# Side-chain swaps in a minibinder against a YpoC-like domain-containing protein

The target is a YpoC-like domain-containing protein from Bacillaceae.

Target sequence: MAKRSEEISRLLEEWENIKNHLNQLFQERDTKNASKWMEKGIGLFEQFLLWTNEGALTPNDSIPNHQLTYKPVNIDERLAFIKARPALYHSYRQLSELMVEQEKLFAKKNIVKKNV

Starting binder sequence: PSLEEELVKYYEKGYEILFAMKRGEYPEDADEFFRELIEFLEKIEPKTVSERLMAEDLYEVYEEFERLRQ

Modelled complex:
């Protein structure tokens, strides 16, 4: 629990760093580099998804999303759109929404575990 | 082209116009483009989650255009 919470805190700090780069890259219309940073952000979200659900520490675990308890609504279609169009600014906005939603789910899980 | 592809094309140009305006530029076709965008959004029927989310984002792009316009 404490070890996982520290890992998620560092993940969220890295997400802030990725957002700062993406904000600038999209504003400069540098879509090639924006796509590369979006792939980093997508990977970070997938790790967050797994860690929230007590998944393995490796980013390549093959647990299907529909088996996860703490996941955003419509995650499969939403993530597929983002992965297909990583250079689109809409995809960055949607990834940002997924990250916020997952933060809320992580907080909800911690409340439930405290009360059990 | 599919509805999703049309939405993406509108988004790419709308976003291009918004960033130009944030740099202090006002593209000559901006007013016409956003008028056409709203007419398009009012006539479509989004069917998928992706289409609905894109359409919602495009309404926000339009609202930002209105704020930057005055």
């Amino acid at each position: 629990m404490a070890k996982r919470s520290e890992e998620i805190s560092r993940l969220l700090e890295e997400w802030e760093n990725i957002k700062n780069h993406l904000n600038q890259l999209f504003q400069e219309r540098d879509t090639k580099n924006a796509s590369k940073w979006m792939e980093k952000g997508i990977g970070l979200f997938e790790q967050f998804l797994l860690w929230t659900n007590e998944g393995a520490l490796t980013p390549n675990d093959s647990i299907p999303n529909h088996q996860l308890t703490y996941k955003p609504v419509n995650i499969d279609e939403r993530l597929a759109f983002i992965k297909a169009r990583p250079a689109l600014y809409h995809s960055y906005r949607q990834l940002s929404e997924l990250m916020v939603e997952q933060e809320k789910l992580f907080a909800k899980k911690n409340i439930v575990k405290k009360n059990v | 082209p599919s509805l999703e592809e049309e939405l993406v094309k509108y988004y790419e140009k709308g976003y291009e116009i918004l960033f130009a305006m944030k740099r202090g530029e006002y593209p000559e076709d901006a007013d016409e483009f956003f008028r056409e965008l709203i007419e398009f959004l009012e006539k479509i029927e989004p069917k998928t989650v992706s289409e609905r989310l894109m359409a919602e984002d495009l309404y926000e792009v339009y609202e930002e255009f209105e704020r930057l316009r005055q």

All structures are computed models of the binder with its target, and all binding outcomes are predictions drawn from them, not measurements.

## Binder helix 3 and its surroundings

Round 1 checks p.Tyr59Arg in silico, and it looks like a wash against the baseline, the best design so far and at this point the starting sequence. Neither tyrosine nor arginine at this position in binder helix 3 keeps steady contact with the target, which probably explains the indifference. Elsewhere, binder Phe19 picks up a contact with target Phe26. The swap is not kept.

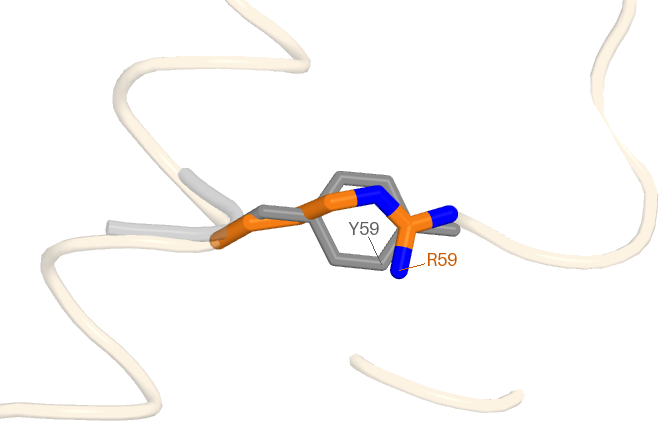
Close-up of p.Tyr59Arg, with the old side chain gray and the new one orange; target residues, blue in the close-ups, are too distant to appear here. Dashes in these pictures mark polar contacts in a single prediction; the text counts only contacts that most of the models share.

In round 2, the p.Leu53Glu variant loses heavily to the baseline on predicted affinity. Binder Leu53 rests against target Arg78 and Gln94. Glutamate trades that packing for a salt bridge to the same arginine, and binder Asp57 stops packing against target Arg93. A new contact between binder Glu12 and target Leu88 does not compensate. The salt bridge probably cannot repay the lost nonpolar surface and the cost of stripping water from a carboxylate.

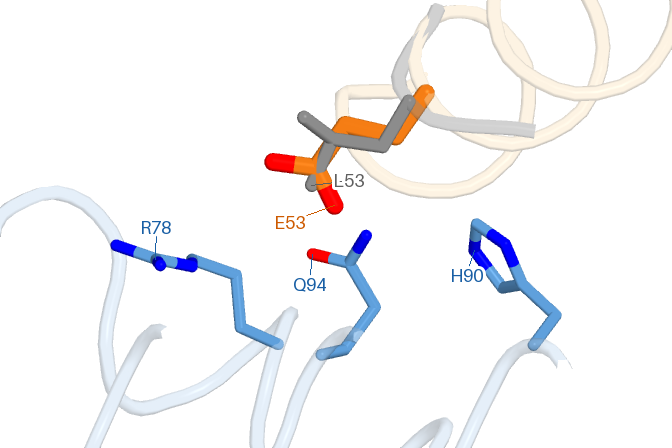
The p.Leu53Glu swap with target Arg78, His90 and Gln94.

Round 3 looks at p.Val49Ile, and the predicted call is essentially no change in binding. Like valine, binder Ile49 lies against target Asn74 and Glu77 and hydrogen-bonds to the latter through its backbone. Both side chains are nonpolar and β-branched, and the extra carbon finds no new partner. Valine stays.

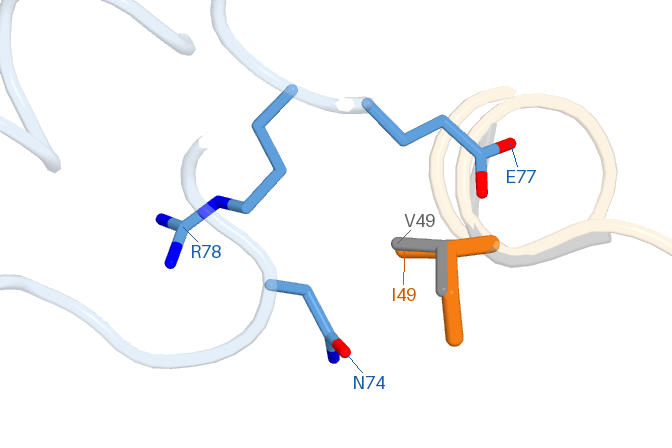
The p.Val49Ile swap with target Asn74, Glu77 and Arg78.

## The face formed by binder helices 1 and 3

In round 4, there is reason to expect that p.Glu16Ala + p.Asp57Glu makes binding much weaker. In the baseline, binder Glu16 forms a salt bridge with target Arg29, while binder Asp57 hydrogen-bonds to target His90 and pairs with target Arg93. The variant cannot be placed reliably on the target. Alanine cannot form a salt bridge, and the longer glutamate may overshoot the partners of the aspartate, but the two effects are not separated.

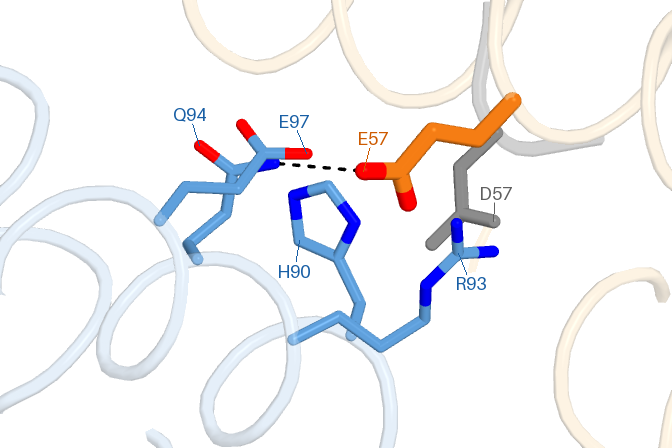
The p.Asp57Glu swap with target His90, Arg93, Gln94 and Glu97.

The round 5 variant, p.Glu4Arg + p.Val49Leu, is predicted to bind far less avidly than the baseline. Binder Glu4 lies against target Phe81 and forms a salt bridge with target Arg85, so arginine here would turn attraction into repulsion. Leucine also alters the shape that binder position 49 presents to target Asn74 and Glu77. No dependable arrangement of the complex emerges, and either swap could be responsible.

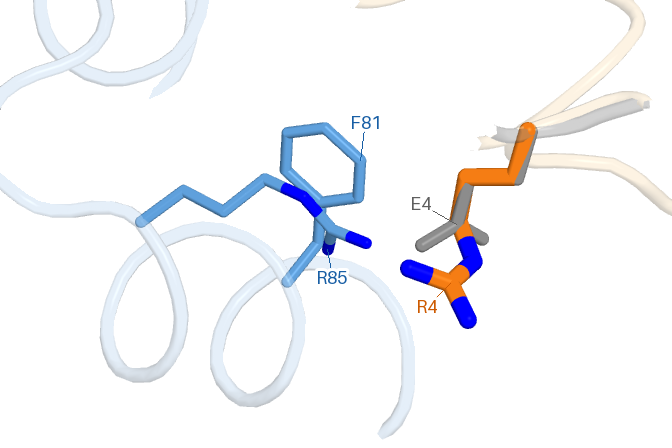
The p.Glu4Arg swap, overlaid on the earlier design's pose, with target Phe81 and Arg85.

For the p.Val8Ala variant of round 6, computed affinity declines sharply. Binder Val8, in helix 1, nestles among target Phe81, Arg85 and Leu88, and with alanine the model no longer settles on a convincing binding mode. This swap comes alone, so the loss traces to the removal of two methyl groups. They probably fill a largely nonpolar hollow that alanine leaves open.

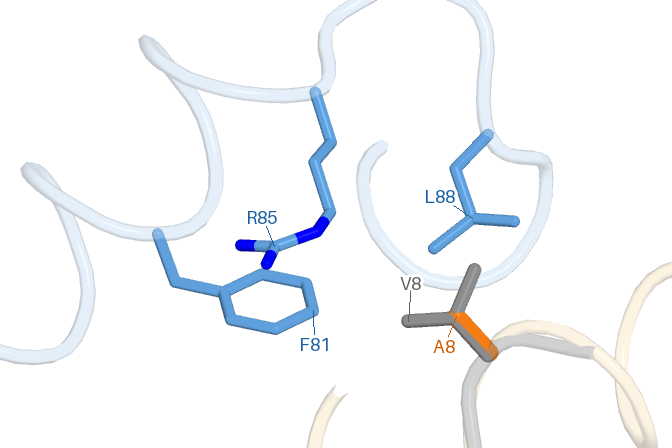
The p.Val8Ala swap, overlaid on the earlier design's pose, with target Phe81, Arg85 and Leu88.

Round 7 checks p.Tyr11Trp + p.Leu53Ser in silico, and it looks like a major downgrade. Binder Tyr11 normally lies along target Leu88, Tyr89 and His90, and binder Leu53 meets target Arg78 and Gln94. The variant's placement is too uncertain for its contacts to be read. The indole may be too bulky, the small polar serine may forfeit the packing of leucine, or both.

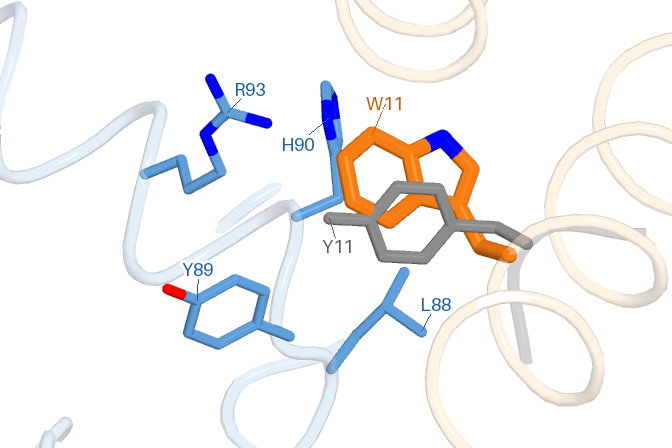
The p.Tyr11Trp swap with target Leu88, Tyr89, His90 and Arg93.

Against the baseline, the p.Tyr11Trp + p.Phe19Asp variant of round 8 loses by a wide margin on modelled affinity. Besides enlarging binder residue 11, it replaces the ring of binder Phe19, which leans on target Gln27, with a short charged group. Again no trustworthy complex results. Tryptophan is common to this round and the previous one, which makes it suspect, but it is not tested alone.

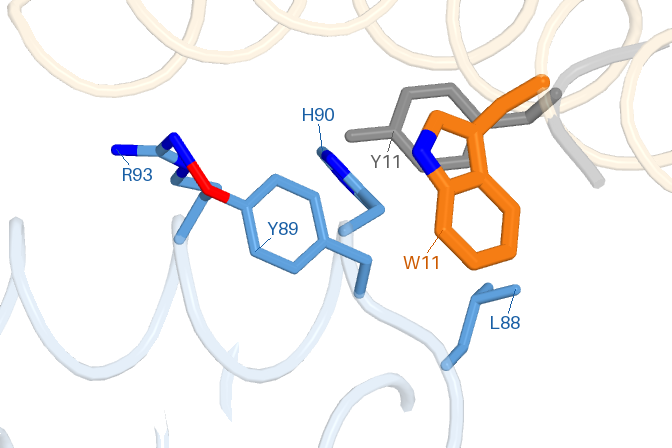
The p.Tyr11Trp swap of round 8, beside target Leu88, Tyr89, His90 and Arg93.

Round 9 looks at p.Glu4Asp + p.Asp57Leu, and the predicted call is greatly reduced binding. Aspartate keeps the charge at binder position 4 but may fall short of target Arg85. Leucine at binder position 57 can supply neither the hydrogen bond to target His90 nor the salt bridge to target Arg93. Both explanations are inferences, since the variant's bound geometry is unresolved. The starting design remains the baseline.

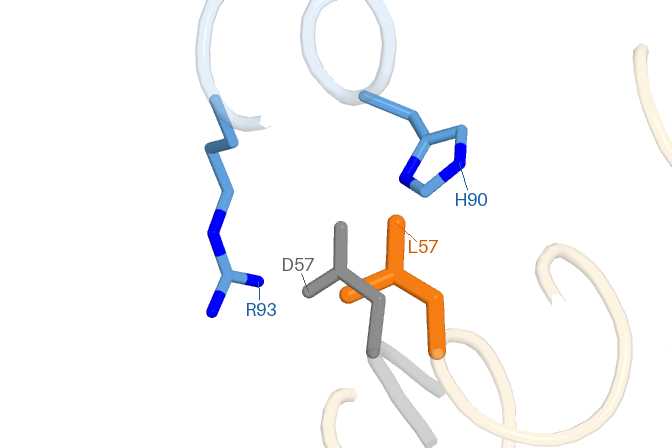
The p.Asp57Leu swap with target His90 and Arg93.

## Binder helix 3 and the preceding loop

In round 10, there is reason to expect that p.Met54Leu makes binding stronger. Binder Leu54 touches target Phe81 and His90, just as methionine does. The branched, less flexible leucine may fit these rings more snugly and lose less freedom on binding. Elsewhere, binder Glu12 gains contact with target Leu88, and binder Arg23 no longer sits near the like charge of target Arg29. The swap is carried forward into a new baseline.

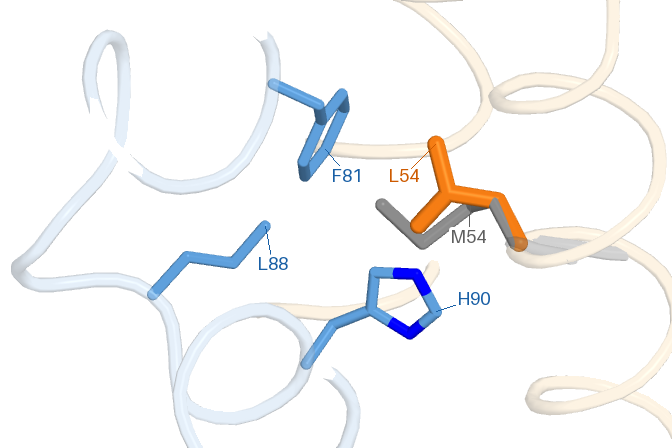
The p.Met54Leu swap with target Phe81, Leu88 and His90.

The round 11 variant, p.Val49Met + p.Leu54Tyr, is expected to bind much less avidly than this baseline. Both swaps enlarge binder residues that already touch the target, position 49 at target Asn74 and Glu77 and position 54 at target Phe81 and His90. Crowding is a plausible cause, but the model offers no reliable docking and neither swap is isolated.

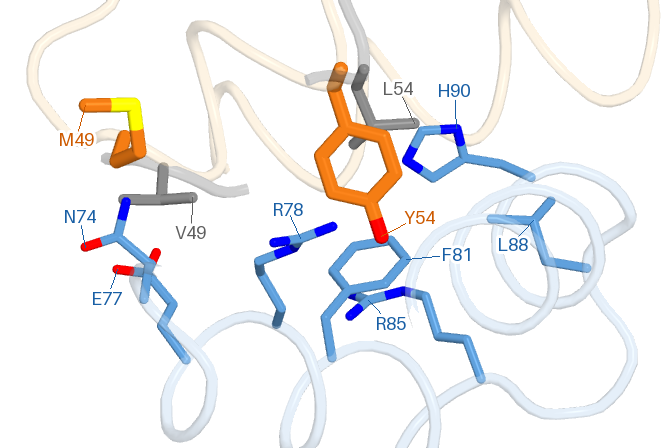
The p.Val49Met + p.Leu54Tyr swaps, overlaid on the earlier design's pose, with target residues including Asn74, Glu77, Phe81 and His90.

For the p.Glu63Arg variant of round 12, predicted affinity holds steady. Binder position 63 lies farther along helix 3 and has no lasting target contact with either side chain, so even a charge reversal appears to matter little. The baseline is unchanged.

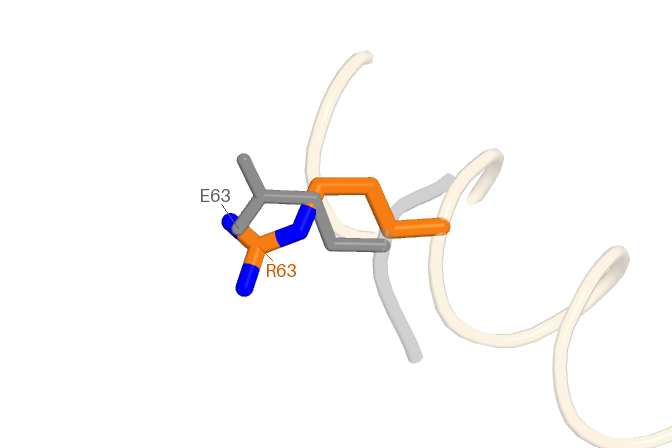
The p.Glu63Arg swap, with no target residue near enough to draw.

Round 13 checks p.Thr48Tyr + p.Leu54Ser in silico, and it looks like a steep downgrade. In the baseline, binder Thr48 in the loop hydrogen-bonds to target Glu77, and a tyrosine would hold its hydroxyl much farther from the backbone. Serine at binder position 54 offers little nonpolar surface to target Phe81 and His90. Either change could account for the loss, and the variant has no well-defined position on the target.

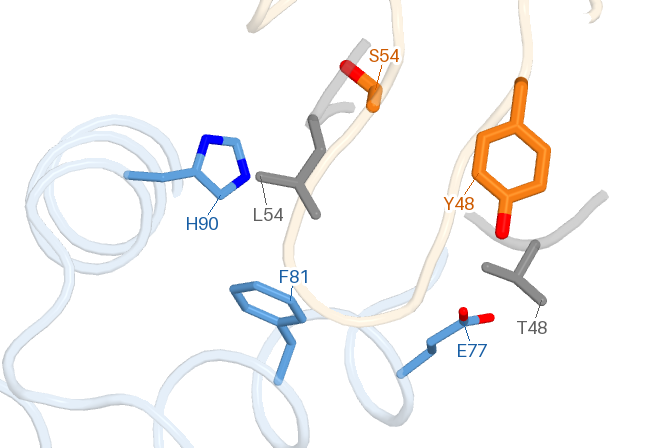
The p.Thr48Tyr + p.Leu54Ser swaps, overlaid on the earlier design's pose, with target Glu77, Phe81 and His90.

Against the baseline, the p.Ser50Pro + p.Glu63Arg variant of round 14 wins on predicted affinity. Binder Ser50 hydrogen-bonds to target Glu77 through both side chain and backbone and touches target Phe81, whereas proline simply packs against both residues. Also lost are the backbone hydrogen bond from binder Val49 to target Glu77 and the salt bridge from binder Glu60 to target Arg93.

Binder Arg63 still has no steady partner and is neutral alone in round 12, so proline is the likely source of the gain. The contacts do not explain it, although proline may stiffen the first turn of helix 3, where its ring is generally well tolerated. Both swaps join the baseline.

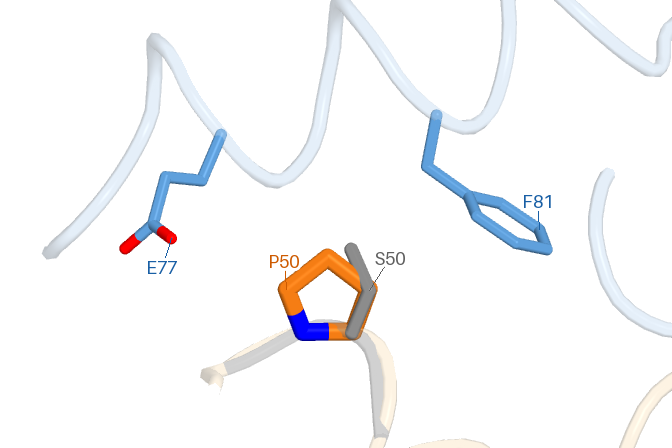
The p.Ser50Pro swap with target Glu77 and Phe81.

## Binder helices 1 and 2 and the interface rim

Round 15 looks at p.Tyr15Ile + p.Lys43Arg, and the predicted call is a large drop in binding. Binder Tyr15 rests on target Tyr89, whereas binder Lys43, in helix 2, has no stable contact with the target. Loss of the aromatic ring is the likelier cause, since isoleucine is shorter and lacks a flat face. This remains an inference, because the swaps come together and the variant's placement is uncertain.

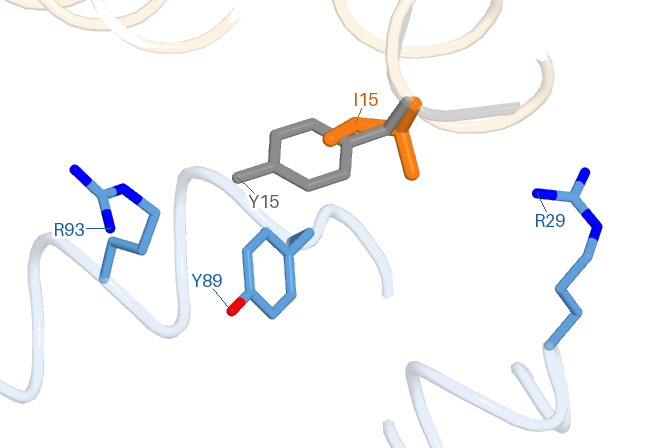
The p.Tyr15Ile swap, overlaid on the earlier design's pose, with target Arg29, Tyr89 and Arg93.

In round 16, there is reason to expect that p.Ile38Met makes binding neither stronger nor weaker. One nonpolar side chain replaces another in binder helix 2, and neither engages the target consistently. Isoleucine is retained.

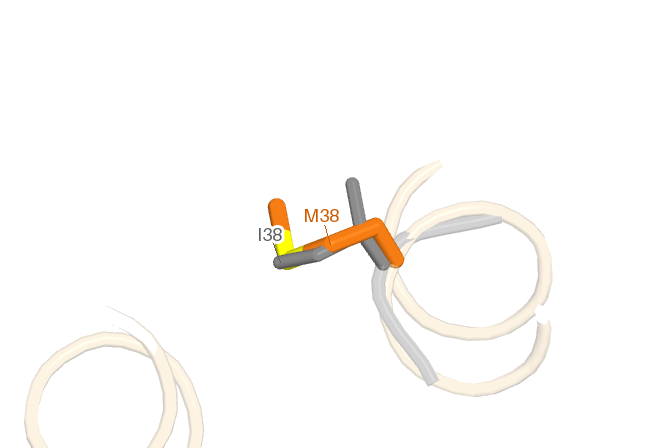
The p.Ile38Met swap, with no target residue close enough to show.

The round 17 variant, p.Glu12Lys, is predicted to bind about as well as the baseline. Either residue at binder position 12 touches target Leu88, presumably through its methylene groups, so charge seems unimportant there. Binder Glu16, Phe19 and Leu53 lose their packing against target Arg29, Phe26 and Arg78, respectively, with no evident net cost. The swap is not adopted.

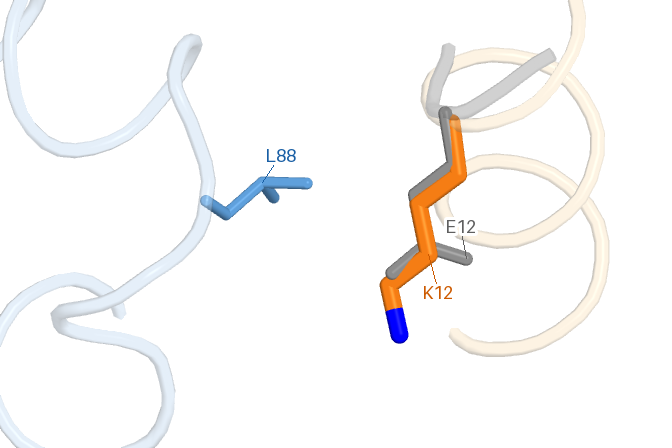
The p.Glu12Lys swap with target Leu88.

For the p.Gly14Ala + p.Glu60Lys variant of round 18, computed affinity improves. Neither binder position has a steady target contact in the baseline. Afterwards binder Ala14 still has none, and binder Lys60 only grazes target Arg93 and Glu97. The clearer changes are in helix 1, where binder Tyr11 gains a hydrogen bond to target Arg93, and binder Tyr15 settles against target Phe26 and hydrogen-bonds to its backbone. Binder Glu12 parts from target Leu88.

Alanine favors a helix more than glycine does and may steady the segment bearing both tyrosines. Lysine may instead help by altering the charge environment around target Arg93 and Glu97. The credit cannot be divided, and both swaps are kept.

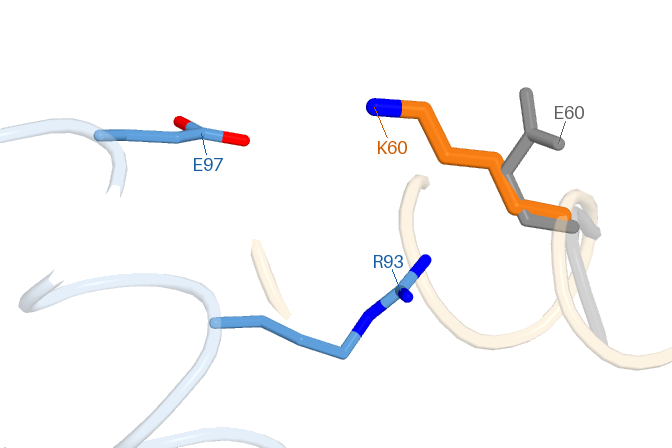
The p.Glu60Lys swap with target Arg93 and Glu97.

## The interface as a whole

The best design overall is that of round 18, which carries p.Gly14Ala + p.Ser50Pro + p.Met54Leu + p.Glu60Lys + p.Glu63Arg. It is predicted to bind far better than the starting design, and its interface is modelled with confidence.

Final binder sequence: PSLEEELVKYYEKAYEILFAMKRGEYPEDADEFFRELIEFLEKIEPKTVPERLLAEDLYKVYREFERLRQ

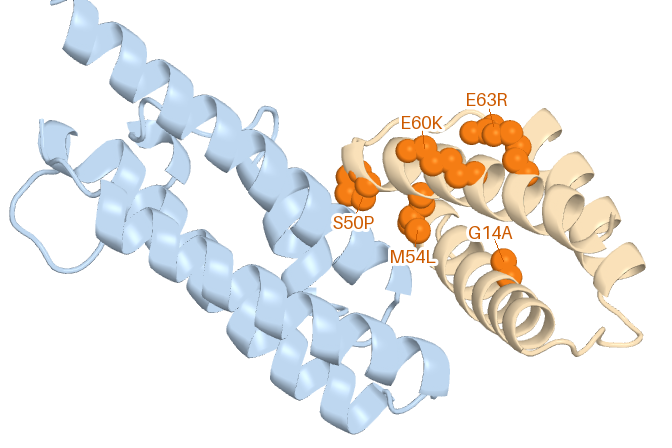
The whole final complex, with the target pale blue, the binder pale orange and the side chains that differ from the start as orange spheres.

The predictions favor a binder that covers target Phe81, Leu88 and His90 and their neighbors with compact nonpolar side chains from helices 1 and 3. The clearest evidence comes from single swaps in the binder: valine is preferred to alanine at position 8, leucine to glutamate at 53, and leucine to methionine at 54. Binder position 49 accepts valine or isoleucine, and proline appears preferable to serine at 50 despite the hydrogen bonds it gives up.

Around this center, the favored design keeps binder Tyr11, Tyr15 and Phe19 against target Tyr89, with the tyrosines also forming hydrogen bonds. Acidic residues meet the target's arginines: binder Glu4 and Glu5 pair with target Arg85, and binder Asp57 engages target Arg93 along with His90. Support for these aromatic and acidic residues is less direct, as none is swapped alone, and the same holds for binder Ala14 and Lys60. Binder Arg23 again lies near target Arg29 in the final model, a possible repulsion that remains untested.

The predictions argue against shrinking or charging the nonpolar center and, more tentatively, against bulkier rings at binder positions 11 and 54, loss of the ring at 15, or changes to the acids at 4 and 57. The swaps tried at binder positions 12, 38, 59 and 63 make little difference. What the models favor most is a closely fitted nonpolar center, flanked by aromatic rings and well-placed carboxylates.